# Side-chain replacements in a minibinder against a Clostridial dTDP-4-dehydrorhamnose 3,5-epimerase

Target epimerase: MDQHLSIEKTEIQGLYVVNPASYKSDEDLIVETYNSQELLKNSLNMTFVQENQSMSVKGVLRGLHVQKNFPQGKLVRVVRGKIYDVAVDTRTTSSTYGDWYGVELSADNKKQFYIPEGFAHGFYVISDIAEVCFKVSDYWHPNDEIGIPWNDPELKINWPIKENEMPIIADKDLHYDSFSLLKEKLVQREE

Starting binder: QKYLIVLKDDDDVLMAAILLRRAKEEDKDRPGTTDEKNERILKRFRAALKAEGITGYEILPFN

The two are predicted to dock like this:
């Protein structure tokens, strides 16, 4: 029948998986993809200022990206297809700094990834086509973006890349400094 | 041996992904080890990229 909004906590404070409310009848399925009051009842009080929708194809890997002076919190969902969505805690004073969590988001499972400010974000496209919709808490500032390698040996992100798959990466996403250097970069400008 | 595909121009990523998928589809019924299949698939992929005029790419091994 109907499902109520529910929140799955991760071991990283502030990072959640959202299961949205839905209403099903014989003829229709309505998914409440955003309800600020219901999120607030669960202490998820981020204010979003922009929403984007992108399309990508199987094998594309994006990230990991974080904005330093204009941090972006995100609420990520998949309208069509399936991705593996990853967030890395880059909050320099966090007890879980450098911990990461990955979740499969799909049109079928309807899950959303609620990512606070101060996290790096990336994704890997699992389905043939993926259409990803995401709300952000601040605007995109390309000159404020810092990257972290997708395959950083310290982070050891377990991307679901099958034996016969070849990830497709834009050149800029291949040439980031290692995660071990990130904390110093994030602190310098704030002082 | 695993490989990743790097595109210098972000605008080419979508087309490259389509061409790689096509190359894999054309090889799916051919026999061989994973390495033999990957070699044939990459040969077809390089040819397809050339035909589309995409030259700013690298194919890199990874673990």
């Amino acid at each position: 029948m109907d499902q109520h909004l529910s929140i799955e906590k991760t071991e990283i404070q502030g990072l959640y998986v959202v299961n949205p409310a839905s209403y099903k009848s014989d003829e229709d399925l309505i998914v409440e993809t955003y309800n600020s009051q219901e999120l607030l009842k669960n202490s998820l009080n981020m204010t979003f200022v922009q929403e984007n929708q992108s399309m990508s194809v199987k094998g594309v890997l994006r990230g990991l990206h974080v904005q330093k002076n204009f941090p972006q919190g995100k609420l990520v969902r998949v309208v069509r297809g399936k991705i593996y969505d990853v967030a890395v805690d880059t909050r320099t004073t966090s007890s879980t700094y450098g911990d990461w969590y990955g979740v499969e988001l799909s049109a079928d499972n309807k899950k959303q990834f609620y990512i606070p400010e101060g996290f790096a974000h990336g994704f890997y496209v699992i389905s043939d086509i993926a259409e990803v919709c995401f709300k952000v808490s601040d605007y995109w500032h390309p000159n404020d973006e810092i990257g972290i390698p997708w395959n950083d040996p310290e982070l050891k992100i377990n991307w679901p890349i099958k034996e016969n798959e070849m990830p497709i990466i834009a050149d800029k996403d291949l040439h980031y400094d290692s995660f071990s250097l990130l904390k110093e970069k994030l602190v310098q400008r704030e002082e | 041996q695993k490989y990743l595909i790097v595109l210098k121009d972000d605008d080419d990523v979508l087309m490259a992904a389509i061409l790689l998928r096509r190359a894999k589809e054309e090889d799916k019924d051919r026999p061989g080890t994973t390495d033999e299949k990957n070699e044939r698939i990459l040969k077809r992929f390089r040819a397809a990229l050339k035909a589309e005029g995409i030259t700013g790419y690298e194919i890199l091994p990874f673990n």

The binder's first strand pairs with target residues 167–171 through backbone hydrogen bonds from Ile5 and Leu7. Its first helix covers a nonpolar patch that includes target Val57, Val60 and Ile168, and its Asp10 forms a salt bridge with target Arg62. Both binder helices join that strand around target Met166.

All structures and binding changes here are computational predictions, not experimental observations. Each candidate is made from the best design so far, called the template.

## V6I and I41W

If V6I and I41W are introduced, binding is predicted to weaken. Binder Ile6 keeps valine's contacts with target Asp171 and Leu174. On the second helix, Trp41 presses against target Met166, which isoleucine only grazes. Binder Tyr3, Asn38 and Leu42 lose that methionine, so the bulky indole may be displacing its neighbours.

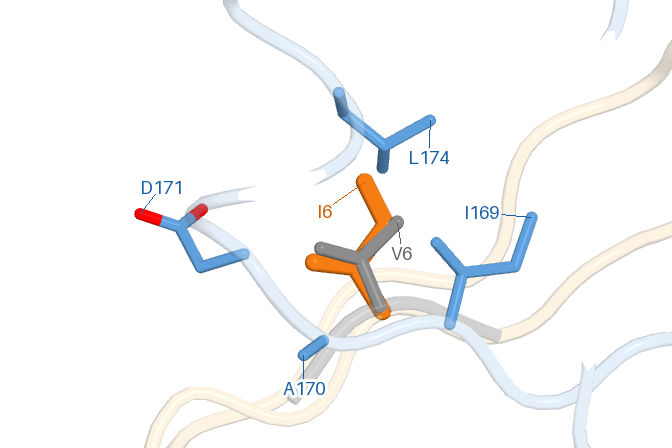
V6I beside target Asp171 and Leu174, with the old side chain gray, the new one orange and target residues blue. Only one of the repeated predictions is pictured each time, with dashes for its possible hydrogen bonds; a bond that most other predictions lack is treated as absent in the text.

## L4V, I5M and K24L

As a result of L4V, I5M and K24L, predicted affinity falls. On the binder's strand, Val4 adds target Trp150 and Met5 keeps isoleucine's partners. On the first helix, Leu24 cannot make lysine's hydrogen bond to the backbone of target Asn164. These mixed changes single out no cause.

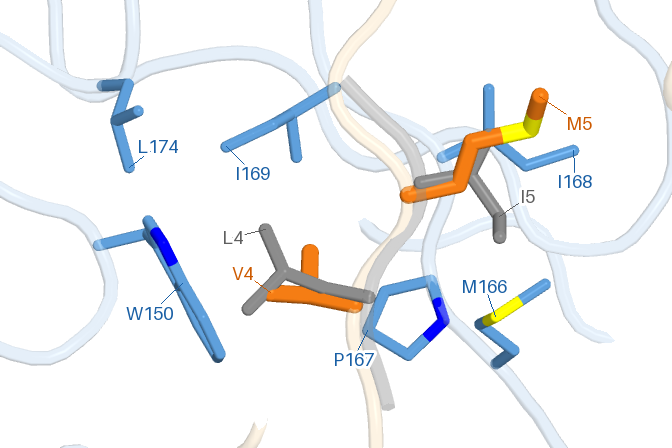
I5M and L4V near target Trp150, Met166 and Ile168.

## V13Q, L14I and T34R

Judged against the template, V13Q, L14I and T34R confer much poorer predicted binding, with no reliable placement on the target. In the template, Val13 meets target Val60 and Ala170, Leu14 meets target Met55 and Val57, and Thr34 skims target Glu163. Polar glutamine may suit this greasy patch badly, though its effect is not isolated.

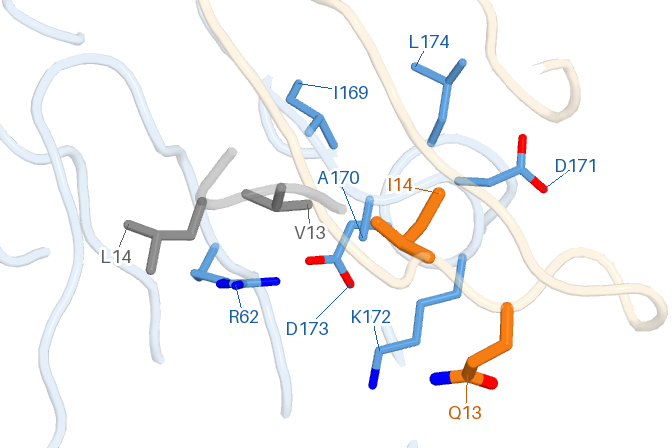
V13Q and L14I laid onto the template's pose, with target Arg62 and Ala170.

## L4A, R21N and N38T

Computed binding strength for the L4A, R21N and N38T candidate is far higher than for the template. On the first helix, Arg21 hardly reaches target Asp128, whereas Asn21 hydrogen-bonds to the backbone of target Lys58. The short amide plausibly anchors the helix, but the credit could lie with any of the three.

Binder Ala4 keeps target Pro167 and gives up Ile169, Thr38 largely releases target Met166, and binder Lys24 loses its hydrogen bond. This candidate becomes the template.

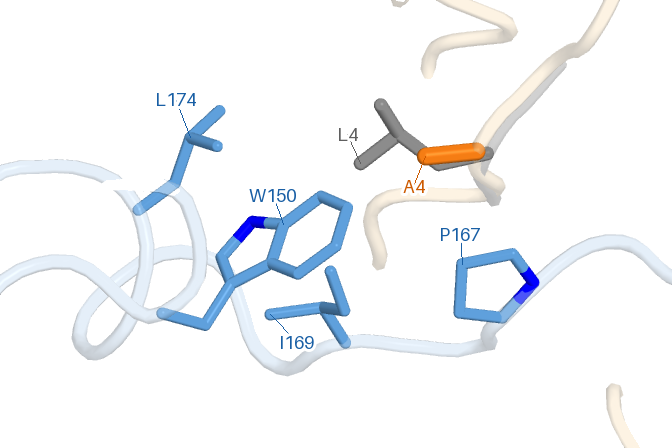
L4A among target Trp150, Pro167, Ile169 and Leu174.

## T38N and F62Y

If T38N and F62Y are introduced, binding is expected to improve. Restoring binder Asn38 recovers packing against target Met166, hinting that threonine is not behind the preceding gain. In the binder's terminal loop, Phe62 touches target Trp150, Ile161 and Pro167, while Tyr62 here retains only Trp150, so the contacts reveal no benefit from the hydroxyl. Both replacements are carried forward.

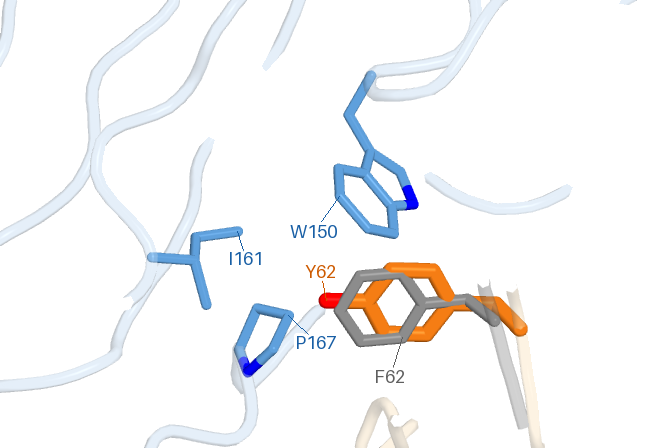
F62Y with target Trp150, Ile161 and Pro167.

## V6W, K8Y and L60T

With V6W, K8Y and L60T, much of the predicted affinity is lost, and the binder's position becomes uncertain. Template Val6 rests against target Asp171 and Leu174, which binder Lys8 and Leu60, respectively, only brush. Two large aromatics may crowd the paired strands.

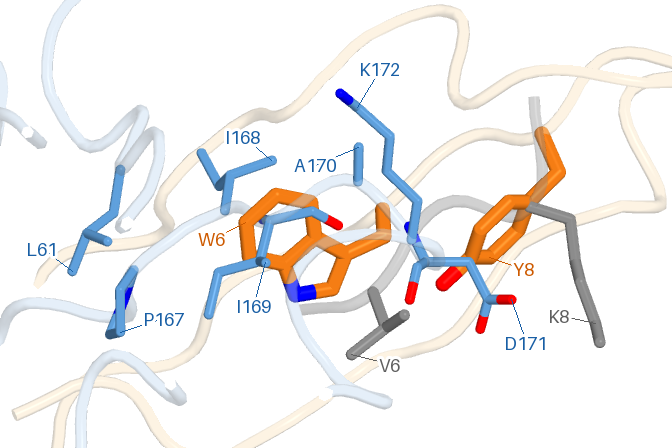
V6W and K8Y overlaid on the template's pose, along target Pro167 to Lys172.

## K24M

Compared with the template, K24M confers improved binding in the model. Binder Lys24 by now only skirts target Asn164 and Glu165, whereas Met24 settles against Glu165, and binder Asn21 adds packing on target Lys58. Methionine probably suits the nonpolar stem of the glutamate: an acidic neighbour need not call for a positive charge. Met24 joins the template.

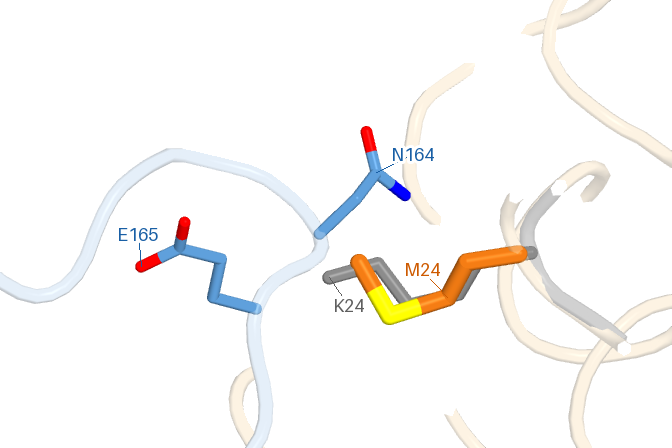
K24M next to target Asn164 and Glu165.

## L14Y, L20V and L42A

Predicted binding for the L14Y, L20V and L42A candidate is far weaker than for the template. Binder Leu14 spans target Met55, Ser56 and Val57, but tyrosine reaches only Val57. The shorter Val20 and Ala42 both withdraw from target Met166, and the salt bridge to target Arg62 disappears. The leucines seem better shaped to seat the two helices.

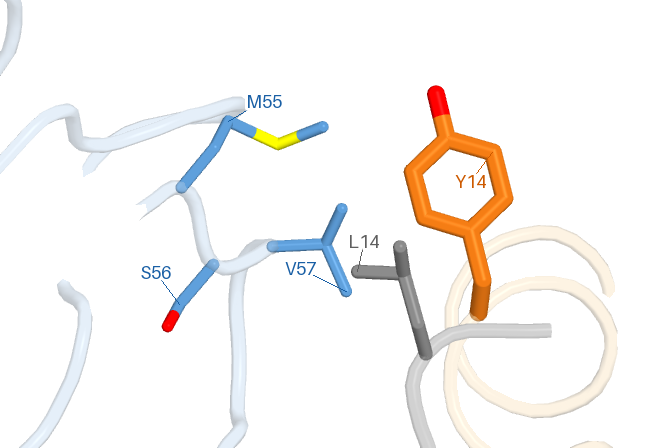
L14Y facing target Met55, Ser56 and Val57.

## I5A and N21Y

If I5A and N21Y are introduced, the prediction is a severe impairment. Binder Ala5 preserves the strand's backbone bonds but no longer reaches target Ile168, probably leaving a gap. Tyr21 trades the hydrogen bond and packing at target Lys58 for similar contacts with target Asp128. Either change could be costly.

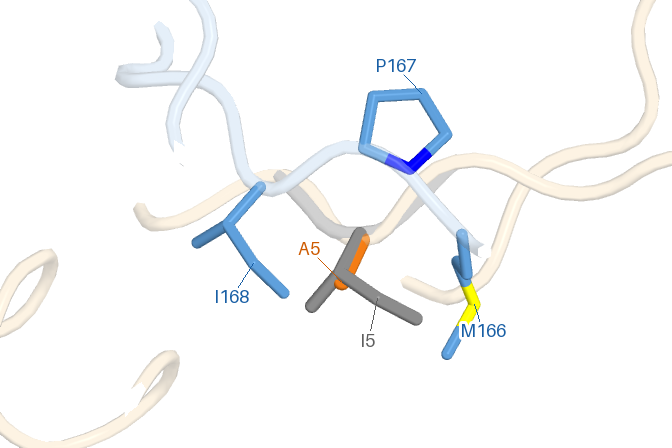
I5A beside target Met166, Pro167 and Ile168.

## Y3F, L7F and V13A

As a result of Y3F, L7F and V13A, modelled affinity drops sharply. Binder Phe3 still meets target Met166, and Phe7 maintains the strand pairing. Ala13, however, loses valine's hold on target Val60 and Ala170. That missing nonpolar bulk is the most visible explanation, although the phenylalanines may contribute.

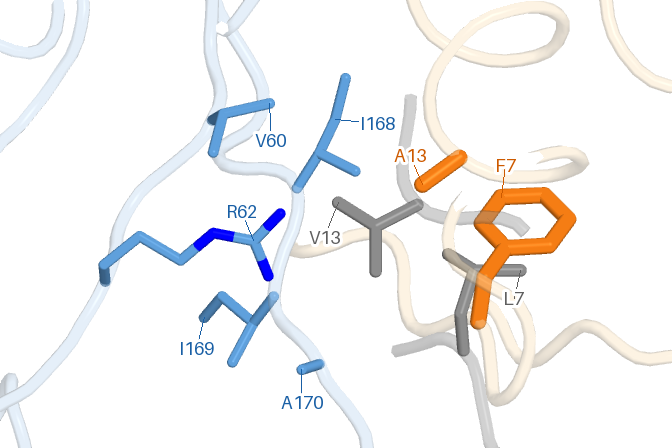
L7F and V13A with target Val60, Ile168 and Ala170.

## Y3F, A4L and L7K

Judged against the template, Y3F, A4L and L7K greatly diminish predicted binding. Binder positions 3 and 7 keep their contacts, and Leu4 reaches target Trp150, Pro167 and Leu174, where alanine makes little contact. Yet binder Asp10 loses target Arg62 and Ala170, and Val13 loses target Val60. The altered strand may gain packing at the helix's expense.

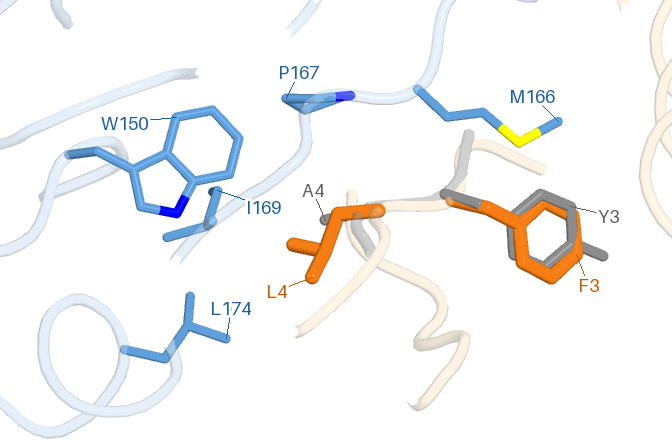
A4L and Y3F near target Trp150, Met166, Pro167 and Leu174.

## I5Y

Computed binding strength for I5Y is far below the template's, and no dependable bound arrangement emerges. Binder Ile5 fits against target Met166 and Ile168 while its backbone pairs with target Pro167 and Ile169. A tyrosine ring is probably too large to let the strands close.

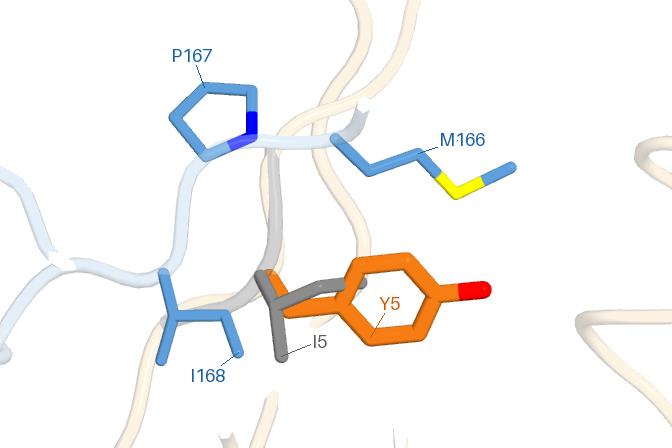
I5Y with target Met166, Pro167 and Ile168.

## D10E and T34N

If D10E and T34N are introduced, binding is expected to suffer. Binder Glu10 still touches target Ala170 but loses the salt bridge to Arg62, suggesting that one extra methylene misplaces the charge. On the second helix, Asn34 keeps threonine's hydrogen bond to target Glu163, loses the packing there and adds a backbone hydrogen bond to target Asn164. Either replacement may contribute.

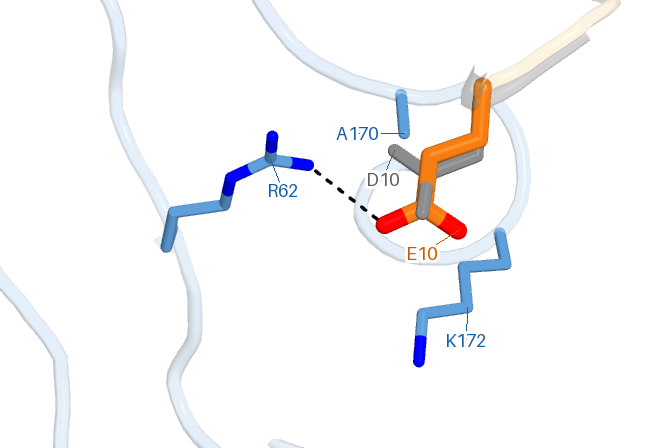
D10E near target Arg62, Ala170 and Lys172.

## K8E, A17G and Y62G

Following K8E, A17G and Y62G, predicted affinity falls steeply. Binder Gly17 gives up most of alanine's contact with target Val57 and Ile168, and glycine may also loosen the helix. Gly62 has no ring to lay against target Trp150 and Pro167. Glu8, like lysine, scarcely meets target Asp171, though their like charges could repel.

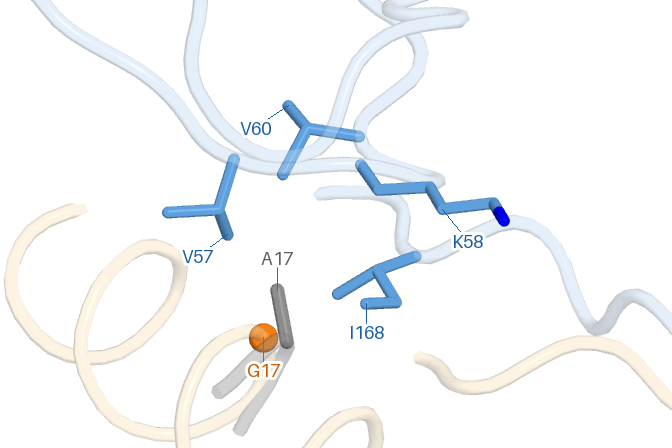
A17G among target Val57, Lys58, Val60 and Ile168.

## A17I, L20S and N21W

Set against the template, A17I, L20S and N21W confer far weaker predicted binding, and the complex cannot be modelled reliably. The template suggests three possible reasons. Binder Ile17 may overfill alanine's space at target Val57 and Ile168, Ser20 lacks leucine's nonpolar reach toward target Met166 and Ile168, and Trp21 removes the amide that bonds to target Lys58.

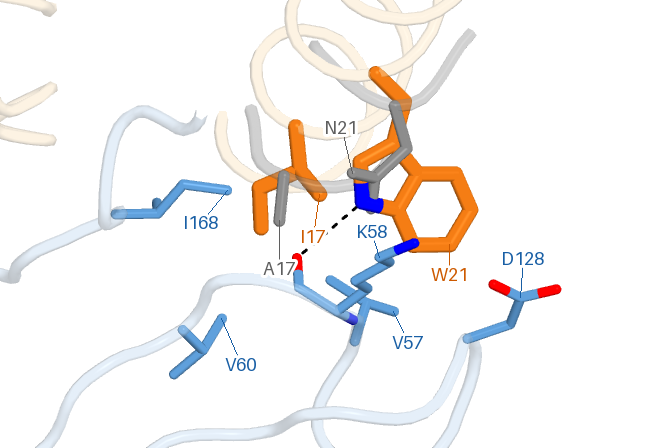
A17I and N21W laid onto the template's pose, with target Val57, Lys58 and Ile168.

## The final design and what the target wants

The best design carries L4A, R21N, K24M and F62Y, and is predicted to bind far better than the start.

Final binder: QKYAIVLKDDDDVLMAAILLNRAMEEDKDRPGTTDEKNERILKRFRAALKAEGITGYEILPYN

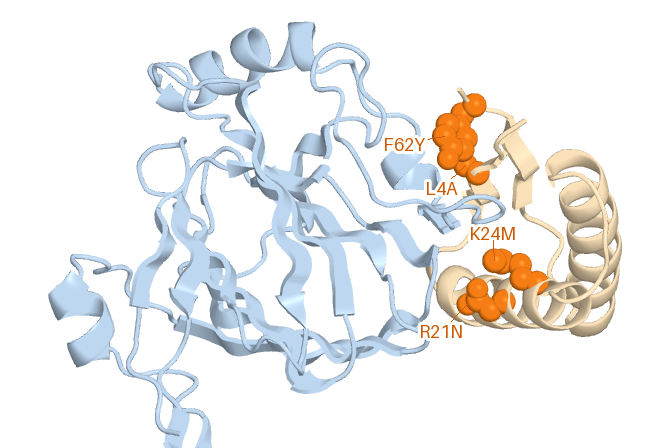
The final complex, with the target pale blue, the binder pale orange and side chains that differ from the start as orange spheres.

The predictions favor a binder strand paired with target residues 167–171, with medium-sized aliphatic residues at Ile5, Val6 and Leu7 and a small Ala4. Along the first helix, they favor Val13, Leu14 and Ala17, closely fitted to the nonpolar patch around target Val57, Val60 and Ile168. Binder Tyr3, Ile5, Leu20, Asn38 and Leu42 together surround target Met166.

Around this core, the favored binder offers a short acid at 10 for target Arg62, a small amide at 21 for the backbone of target Lys58, methionine at 24 for target Glu165, and an aromatic ring at 62 for target Trp150.

The predictions argue against large aromatics at binder positions 5 to 7, trimming the nonpolar side chains of the helices, and lengthening Asp10. Only the preferences for Met24 over lysine and Ile5 over tyrosine rest on single replacements; the rest are inferred from contacts and combined changes.